# Shaping a minibinder against a Rhodocyclales response regulator

The target is a response regulator from Rhodocyclales, or possibly a single domain of one. The binding site runs along one of its helices and extends onto the neighbouring loops and the start of another helix.

Target sequence: MGRSAGDPIEVLLVDDQPAILAGVGALIGSEAPFLHLAGSAGCGRDALELALHLQPDIIVLDVELGGEDGLALIPRLRACCHAVIVLFSTLTGAERRLRALPPDIAAFFVSKGGEGQELIDAIRCAAARADGKGRGADSGVFRA

The starting design is a helical minibinder of 63 residues: PSARVLRIFAKRALELLRYVDEGRPPEEVIRRAAREARGADRAEFVAELRQIAEDLLRRKAAQ

This is the structural model for those sequences.
Amino acid sequence: MGRSAGDPIEVLLVDDQPAILAGVGALIGSEAPFLHLAGSAGCGRDALELALHLQPDIIVLDVELGGEDGLALIPRLRACCHAVIVLFSTLTGAERRLRALPPDIAAFFVSKGGEGQELIDAIRCAAARADGKGRGADSGVFRA
Amino acid sequence: PSARVLRIFAKRALELLRYVDEGRPPEEVIRRAAREARGADRAEFVAELRQIAEDLLRRKAAQ
């Protein structure tokens, strides 16, 4: 489900590392009122429950989710909600997994080794595509 | 907290993750954050970053 103009982009953050949850949560909060942290989850089960309940616009998802494969979670997340997935992971893990990703997922990958602004930019770009406003103007793979 | 304070917190929390992963002393990050924080929330801000650093160190030691 798309959002109304002027409503904040609702973001669900999924990562097993407390530092990521705290740091990225604060980063999203710093973008109020444009972004809103709808919730955060430390594991796949909690992520699925929150995605269903909160119906976020964007899910920021770690590929290496503790002992779980975050990429394997994607089909289940898509069954719960209509959120666009922004992958947020280390380059080492992401490089091996990028070859297996569907093309639309690869357009929204952000490295944990980069700056926080890259993640914010990716979230805003993903939200624009979720609204359908940028769909016809997609000029290629976005990699931030 | 203000957008400025949140951005400083976010930057330093993510930097803590990198420092601990690299074996670098997280206290360097916390000191930098303490210099950047302003107002009544400074102590809580620094305490939260110290807690994150402790959790990261514990997680690394358990691996």

On the target, the main helix presents small and nonpolar residues, including A19, I20, A22, G23, A26 and L27, followed by G29 and S30. D16 and Q17 lie in the loop before it, and the stretch from K112 to Q117 runs alongside. The binder lays its first helix along this surface, while its third helix covers the end near target A19. All structures and outcomes here are computed predictions, with no experiment behind them.

## 1. A10L

The first candidate carries A10L in the binder's first helix, and it underperforms the starting design in silico. The alanine rests against target A26 and L27, whereas the leucine version cannot be placed on the target with confidence. The helices probably approach too closely here to admit a large branched side chain.

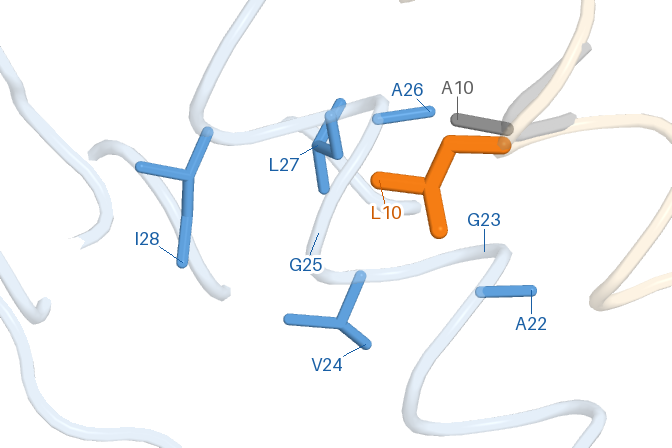
A10L laid onto the earlier pose near target G23, A26 and L27, with the old side chain gray, the new one orange and target residues blue. Dashes in these pictures mark polar contacts in a single prediction; some don't hold up in repeat predictions, and the text doesn't count them.

## 2. L6V

One turn earlier on the same helix, L6V gives a poorer predicted binder than the start. Leucine spans target A26, G29 and S30, and with valine no reliable complex emerges. Valine is just as nonpolar but shorter, so it may fail to reach across this shallow patch.

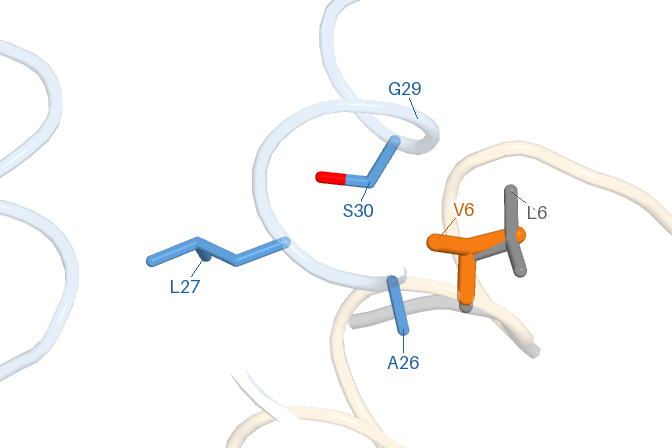
L6V superimposed on the earlier pose, beside target A26, L27, G29 and S30.

## 3. L6S

Serine at that position, L6S, is predicted to destabilize the complex. The binder's placement becomes uncertain once the leucine over target A26, G29 and S30 is gone. Those residues have little side chain of their own, and a small polar serine presumably leaves them uncovered.

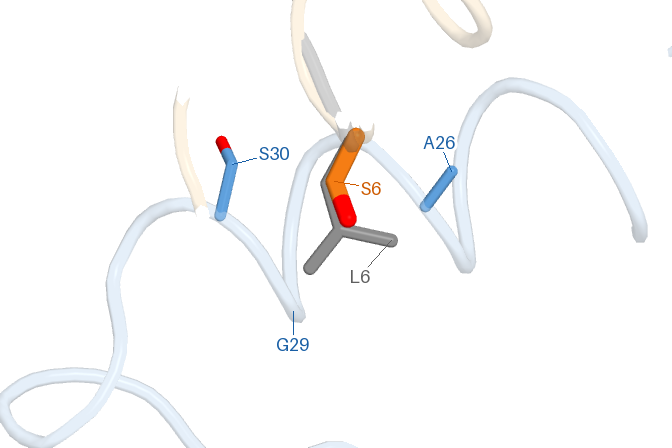
L6S with target A26, G29 and S30.

## 4. A3Q

Near the binder's N terminus, A3Q performs about level with the start in silico. Alanine touches target S30, while glutamine instead makes a hydrogen bond to the backbone of target A32. At the rim of an interface, where water competes for such bonds, that may be an even trade. The edit is not carried forward.

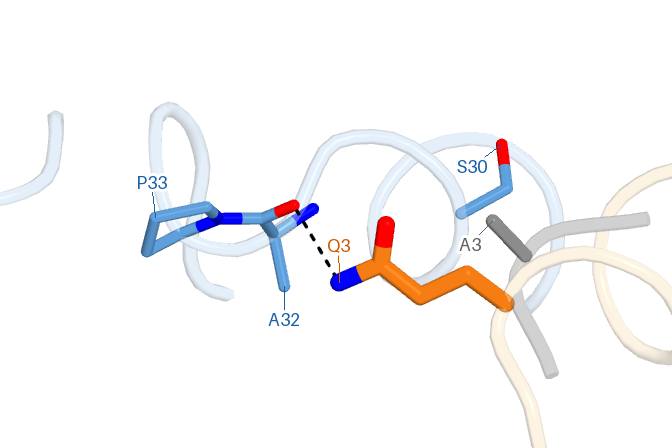
A3Q beside target S30, A32 and P33.

## 5. R59N

This candidate makes the edit R59N in the third helix and underperforms in silico. Arginine forms a salt bridge with target D16 and lies against Q17, but the asparagine variant has no dependable binding mode. Asparagine is neutral and much shorter, so the loss of charge, reach or both is the likely cause.

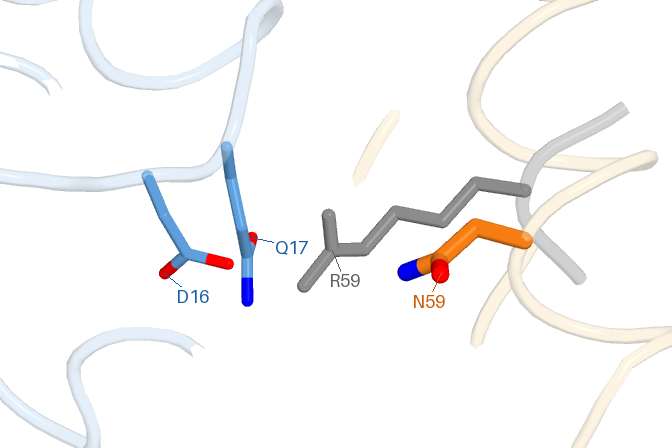
R59N with target loop residues D16 and Q17.

## 6. R7Y

Back on the first helix, R7Y yields a poorer predicted binder. Arginine leans on target S30 in the starting design, and with tyrosine the arrangement of the two chains is unresolved. A rigid, neutral ring may suit this polar edge less than a flexible, charged chain, although the contact with S30 alone explains little.

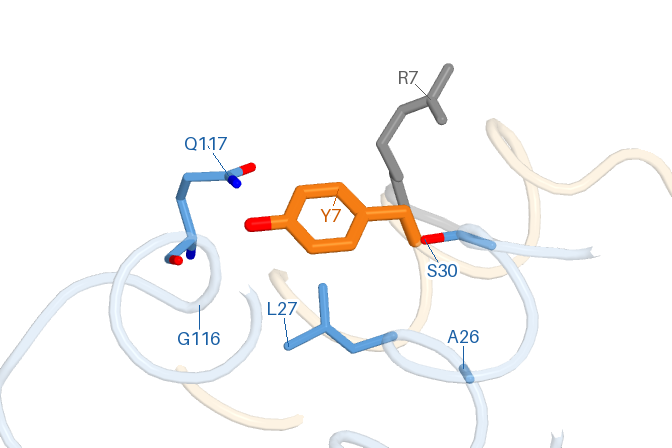
R7Y laid onto the earlier pose, among target A26, L27, S30, G116 and Q117.

## 7. L6M

Methionine at binder position 6, L6M, underperforms the start in silico. No trustworthy pose remains to show whether it could take over leucine's contact with target A26, G29 and S30. Since methionine is both long and nonpolar, the result suggests that leucine's forked shape matters too.

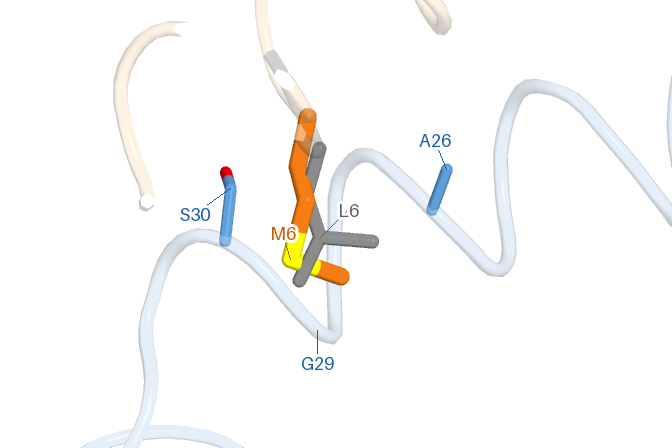
L6M next to target A26, G29 and S30.

## 8. F9L

The first-helix edit F9L is predicted to destabilize the complex. Phenylalanine covers target A22 and A26, which sit a helical turn apart, and the leucine variant does not dock convincingly. A broad ring can plausibly lie across both methyl groups in a way the smaller leucine cannot.

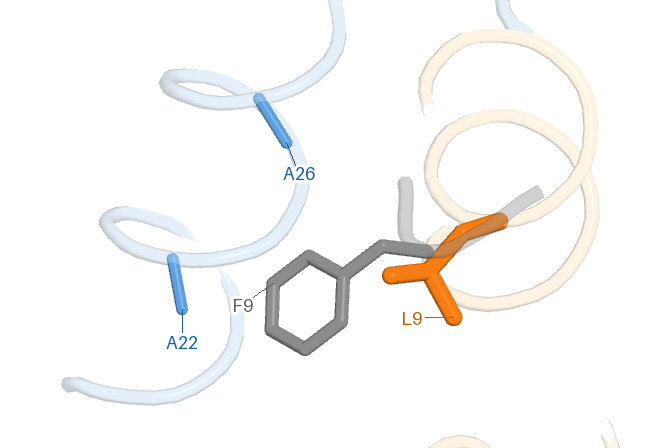
F9L with target A22 and A26.

## 9. A10E

With A10E, the candidate is a poorer predicted binder than the start. Alanine's snug contact with target A26 and L27 gives way to an ill-defined complex. Glutamate adds bulk and brings a charge to a nonpolar surface, and either could account for the result.

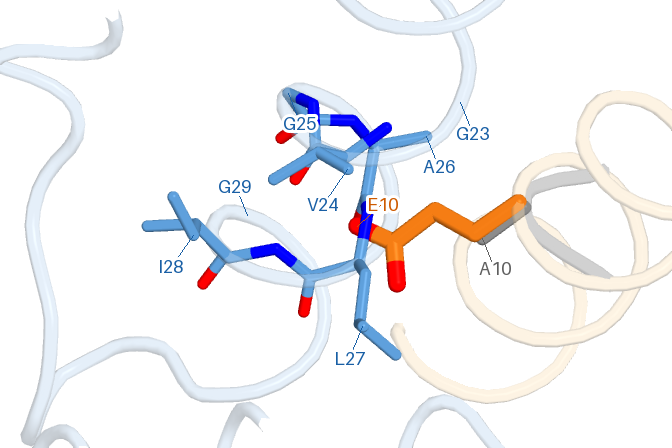
A10E superimposed on the earlier pose, along the target helix from G23 to G29.

## 10. I52L

In the third helix, I52L underperforms in silico, so the start remains the best design so far. Isoleucine sits against target A19, while the leucine version finds no clear position on the target. The two side chains are isomers, which points to shape as the probable difference.

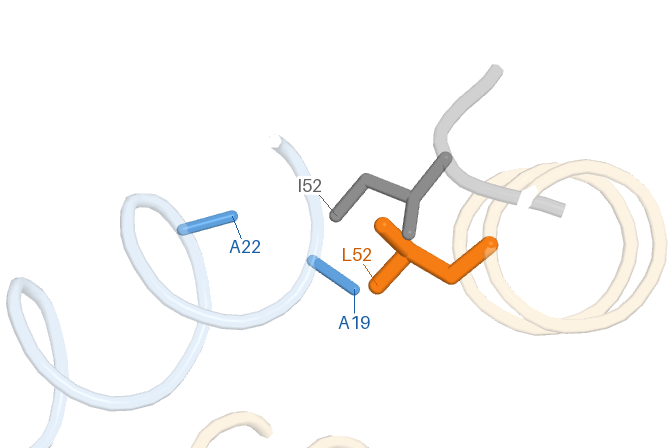
I52L near target A19 and A22.

## 11. L17V

Farther along the first helix, L17V outperforms the start in silico by a wide margin. Leucine contacts only target I20, whereas valine meets both A19 and I20. Elsewhere, binder K11 now lies against target E115 and forms a salt bridge with it.

A smaller residue making broader contact suggests that leucine holds the helix slightly off the target and valine lets it settle. This candidate becomes the best design so far, and V17 is carried forward.

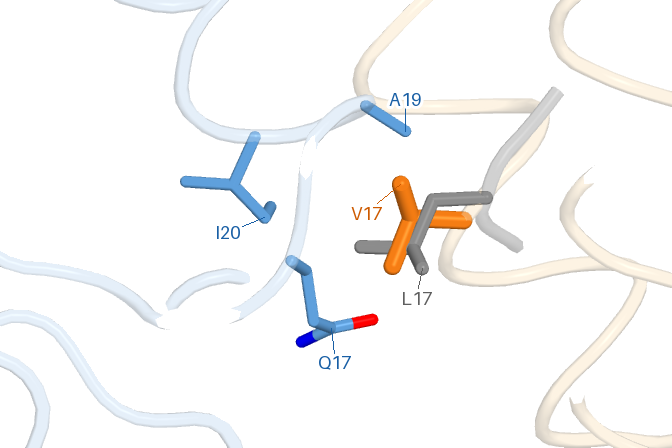
L17V with target Q17, A19 and I20.

## 12. K11E

Added to the V17 design, the charge reversal K11E is predicted to stabilize the complex further. Lysine's salt bridge with target E115 disappears, and glutamate accepts a hydrogen bond from the backbone of target G116. Binder R7 gains contact with target L27 and binder L14 with target G23, while binder L6 loses target A26.

Placing an acid near target E115 looks unfavorable, but G116 begins a helix, where free backbone NH groups and the helix dipole welcome a carboxylate. That interaction may be worth more than an exposed salt bridge. The best design so far now carries E11 and V17.

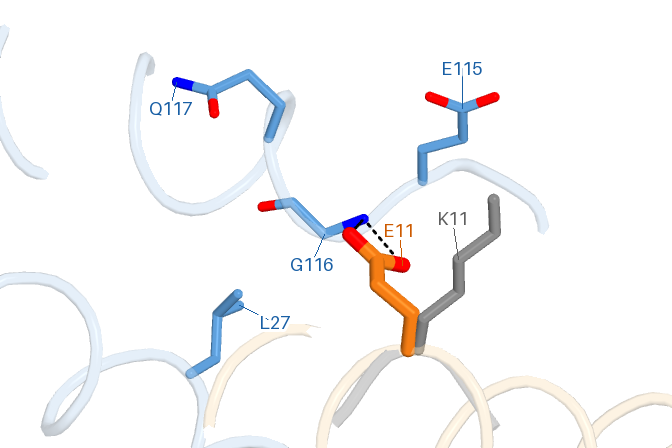
K11E among target L27, E115, G116 and Q117.

## 13. E11Q

Turning that acid into its amide, E11Q, gives a far poorer predicted binder than the best design so far. The bond to the backbone of target G116 is lost, and glutamine keeps no consistent contact. Binder R7 also leaves target L27, and binder R18 loses a hydrogen bond to the backbone of target G114. As the two side chains are nearly the same size, negative charge appears to be what anchors this position.

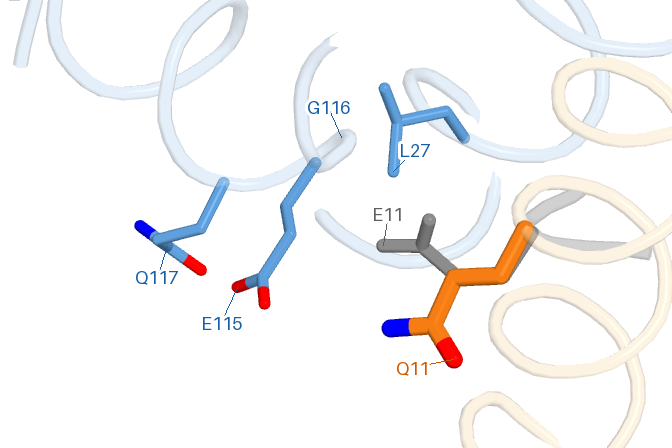
E11Q beside target L27, E115, G116 and Q117.

## 14. R7N

The candidate with R7N underperforms heavily in silico. In the best design so far, this arginine lies along target L27 and S30, forms a salt bridge with E31 and makes a hydrogen bond to Q117. Asparagine merely grazes L27 and S30. Taken with the tyrosine result, this suggests that the position benefits from a long, flexible, positive side chain.

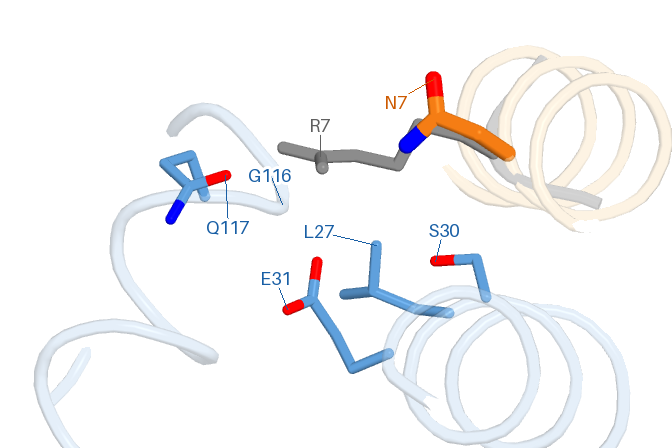
R7N with target L27, S30, E31, G116 and Q117.

## 15. I52V

Trimming one carbon from the third helix with I52V is predicted to destabilize the complex severely. Valine rests on target A19 just as isoleucine does, so the contacts do not explain the drop. With leucine also disfavored, isoleucine's exact shape may matter, either against the target or within the binder's own core.

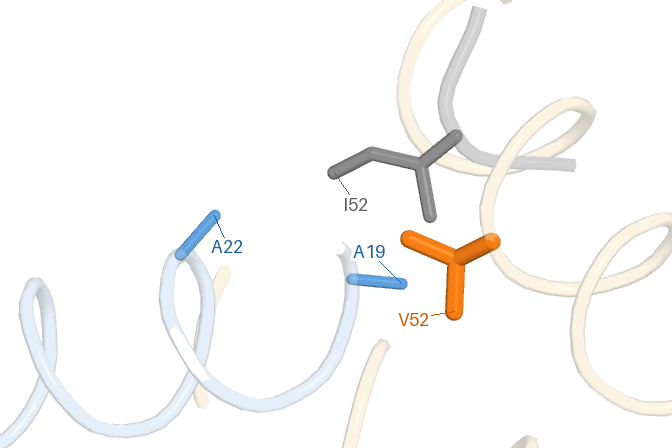
I52V beside target A19 and A22.

## 16. A10M

A10M makes for a much poorer predicted binder than the best design so far. Alanine fits against target A26 and L27, but with methionine the model cannot settle on a bound arrangement. Branched, charged and now flexible nonpolar replacements have all done worse here, and their shared extra volume is the simplest explanation.

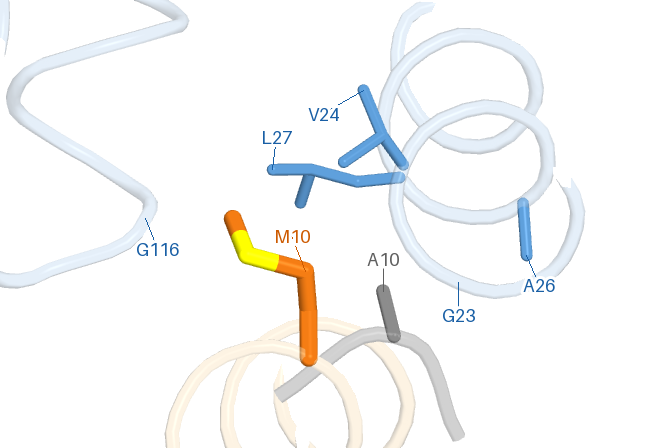
A10M with target G23, V24, A26, L27 and G116.

## 17. L14I

In the middle of the first helix, L14I greatly underperforms in silico. Leucine lies over target G23, and isoleucine keeps that contact while also reaching target I20 and F88. However, binder R18 loses its hydrogen bond to the backbone of target G114. Branching close to the main chain may shift the helix enough to disturb that bond, so touching more residues need not mean a better fit.

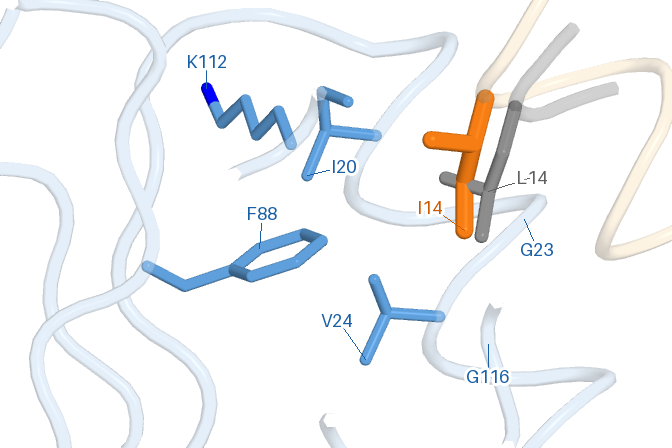
L14I among target I20, G23, V24, F88, K112 and G116.

## 18. L6N

The edit L6N is predicted to destabilize the complex strongly. Leucine covers target G29 and S30 in the best design so far, and the asparagine variant lacks a credible pose. Asparagine branches at the same point as leucine but is polar. Alongside valine, serine and methionine, it suggests that this patch needs leucine's shape and nonpolar character together.

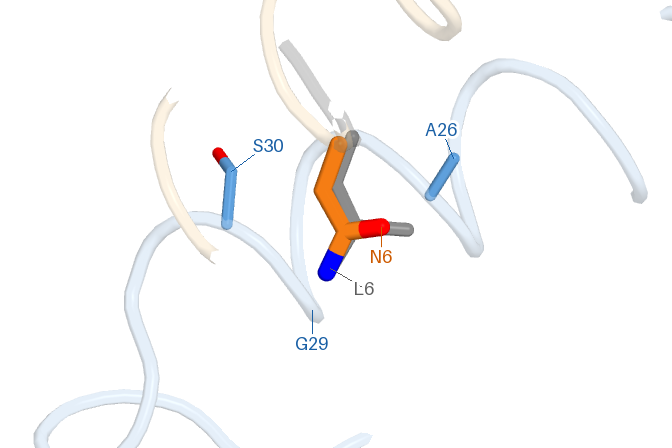
L6N near target A26, G29 and S30.

## 19. A10G

Removing the side chain altogether, A10G outperforms the best design so far in silico. Where alanine presses on target A26 and L27, glycine only brushes G23, A26 and L27. The gains lie to either side: binder L6 recovers target A26, and binder E11 settles against target L27 and G116, although binder R7 gives up its packing against target L27 and S30.

Glycine usually costs a helix some stability. Here a closer approach to the target seems to repay that cost, in keeping with the poor showing of every larger residue tried. The edit is kept.

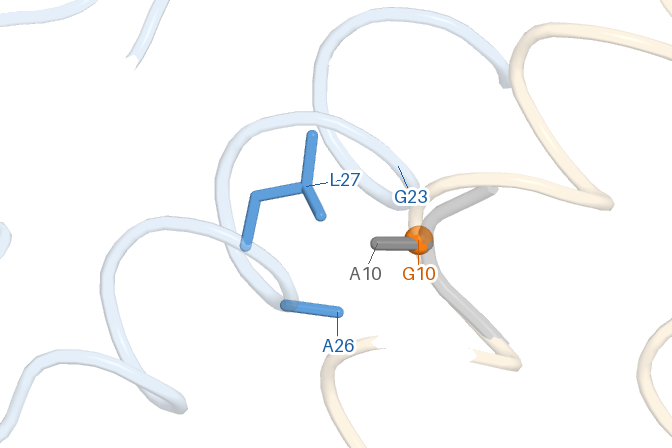
A10G facing target G23, A26 and L27.

## The final design and what the target wants

The best design overall combines L17V, K11E and A10G, and it is a far better predicted binder than the start, with a confidently modelled interface.

Final sequence: PSARVLRIFGERALELVRYVDEGRPPEEVIRRAAREARGADRAEFVAELRQIAEDLLRRKAAQ

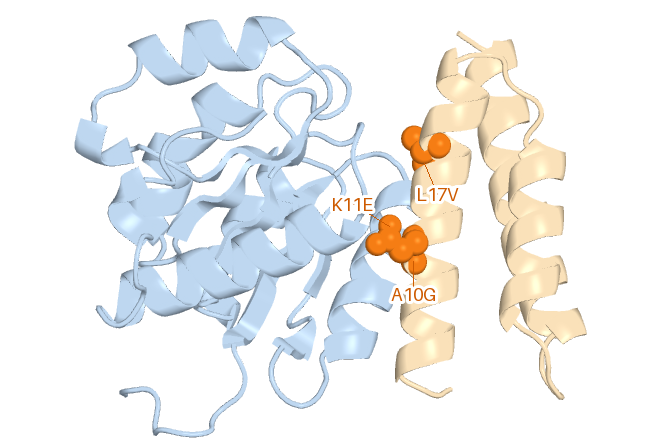
The whole final complex, with the target pale blue, the binder pale orange and the side chains that differ from the start as orange spheres.

The predictions favor a binder helix that lies very close to the target's flat helical face. That means glycine at binder position 10, opposite target A26 and L27, and a compact valine at 17, against target A19 and I20. Larger nonpolar binder residues supply the packing around them: L6 over target A26, G29 and S30, F9 across target A22 and A26, and L14 on target I20, G23 and V24. From the third helix, I52 and L56 close over target A19.

Around that core, the models favor polar side chains that engage the target's backbone. Binder E11 bonds to the main chain of target G116 and Q117 despite the nearby E115, and binder R18 to that of target K112 and G114. Binder R59 holds both the backbone and the carboxylate of target D16. Arginine is also the best residue tried at binder position 7, though its role in the final pose is less clear, while position 3 tolerates glutamine without benefit.

In the binder, the predictions argue against bulk at position 10, a neutral or positive residue at 11, and short neutral replacements for the arginines at 7 and 59. They also disfavor the seemingly conservative nonpolar swaps tried at 6, 9, 14 and 52, where side-chain shape appears to matter as much as hydrophobicity.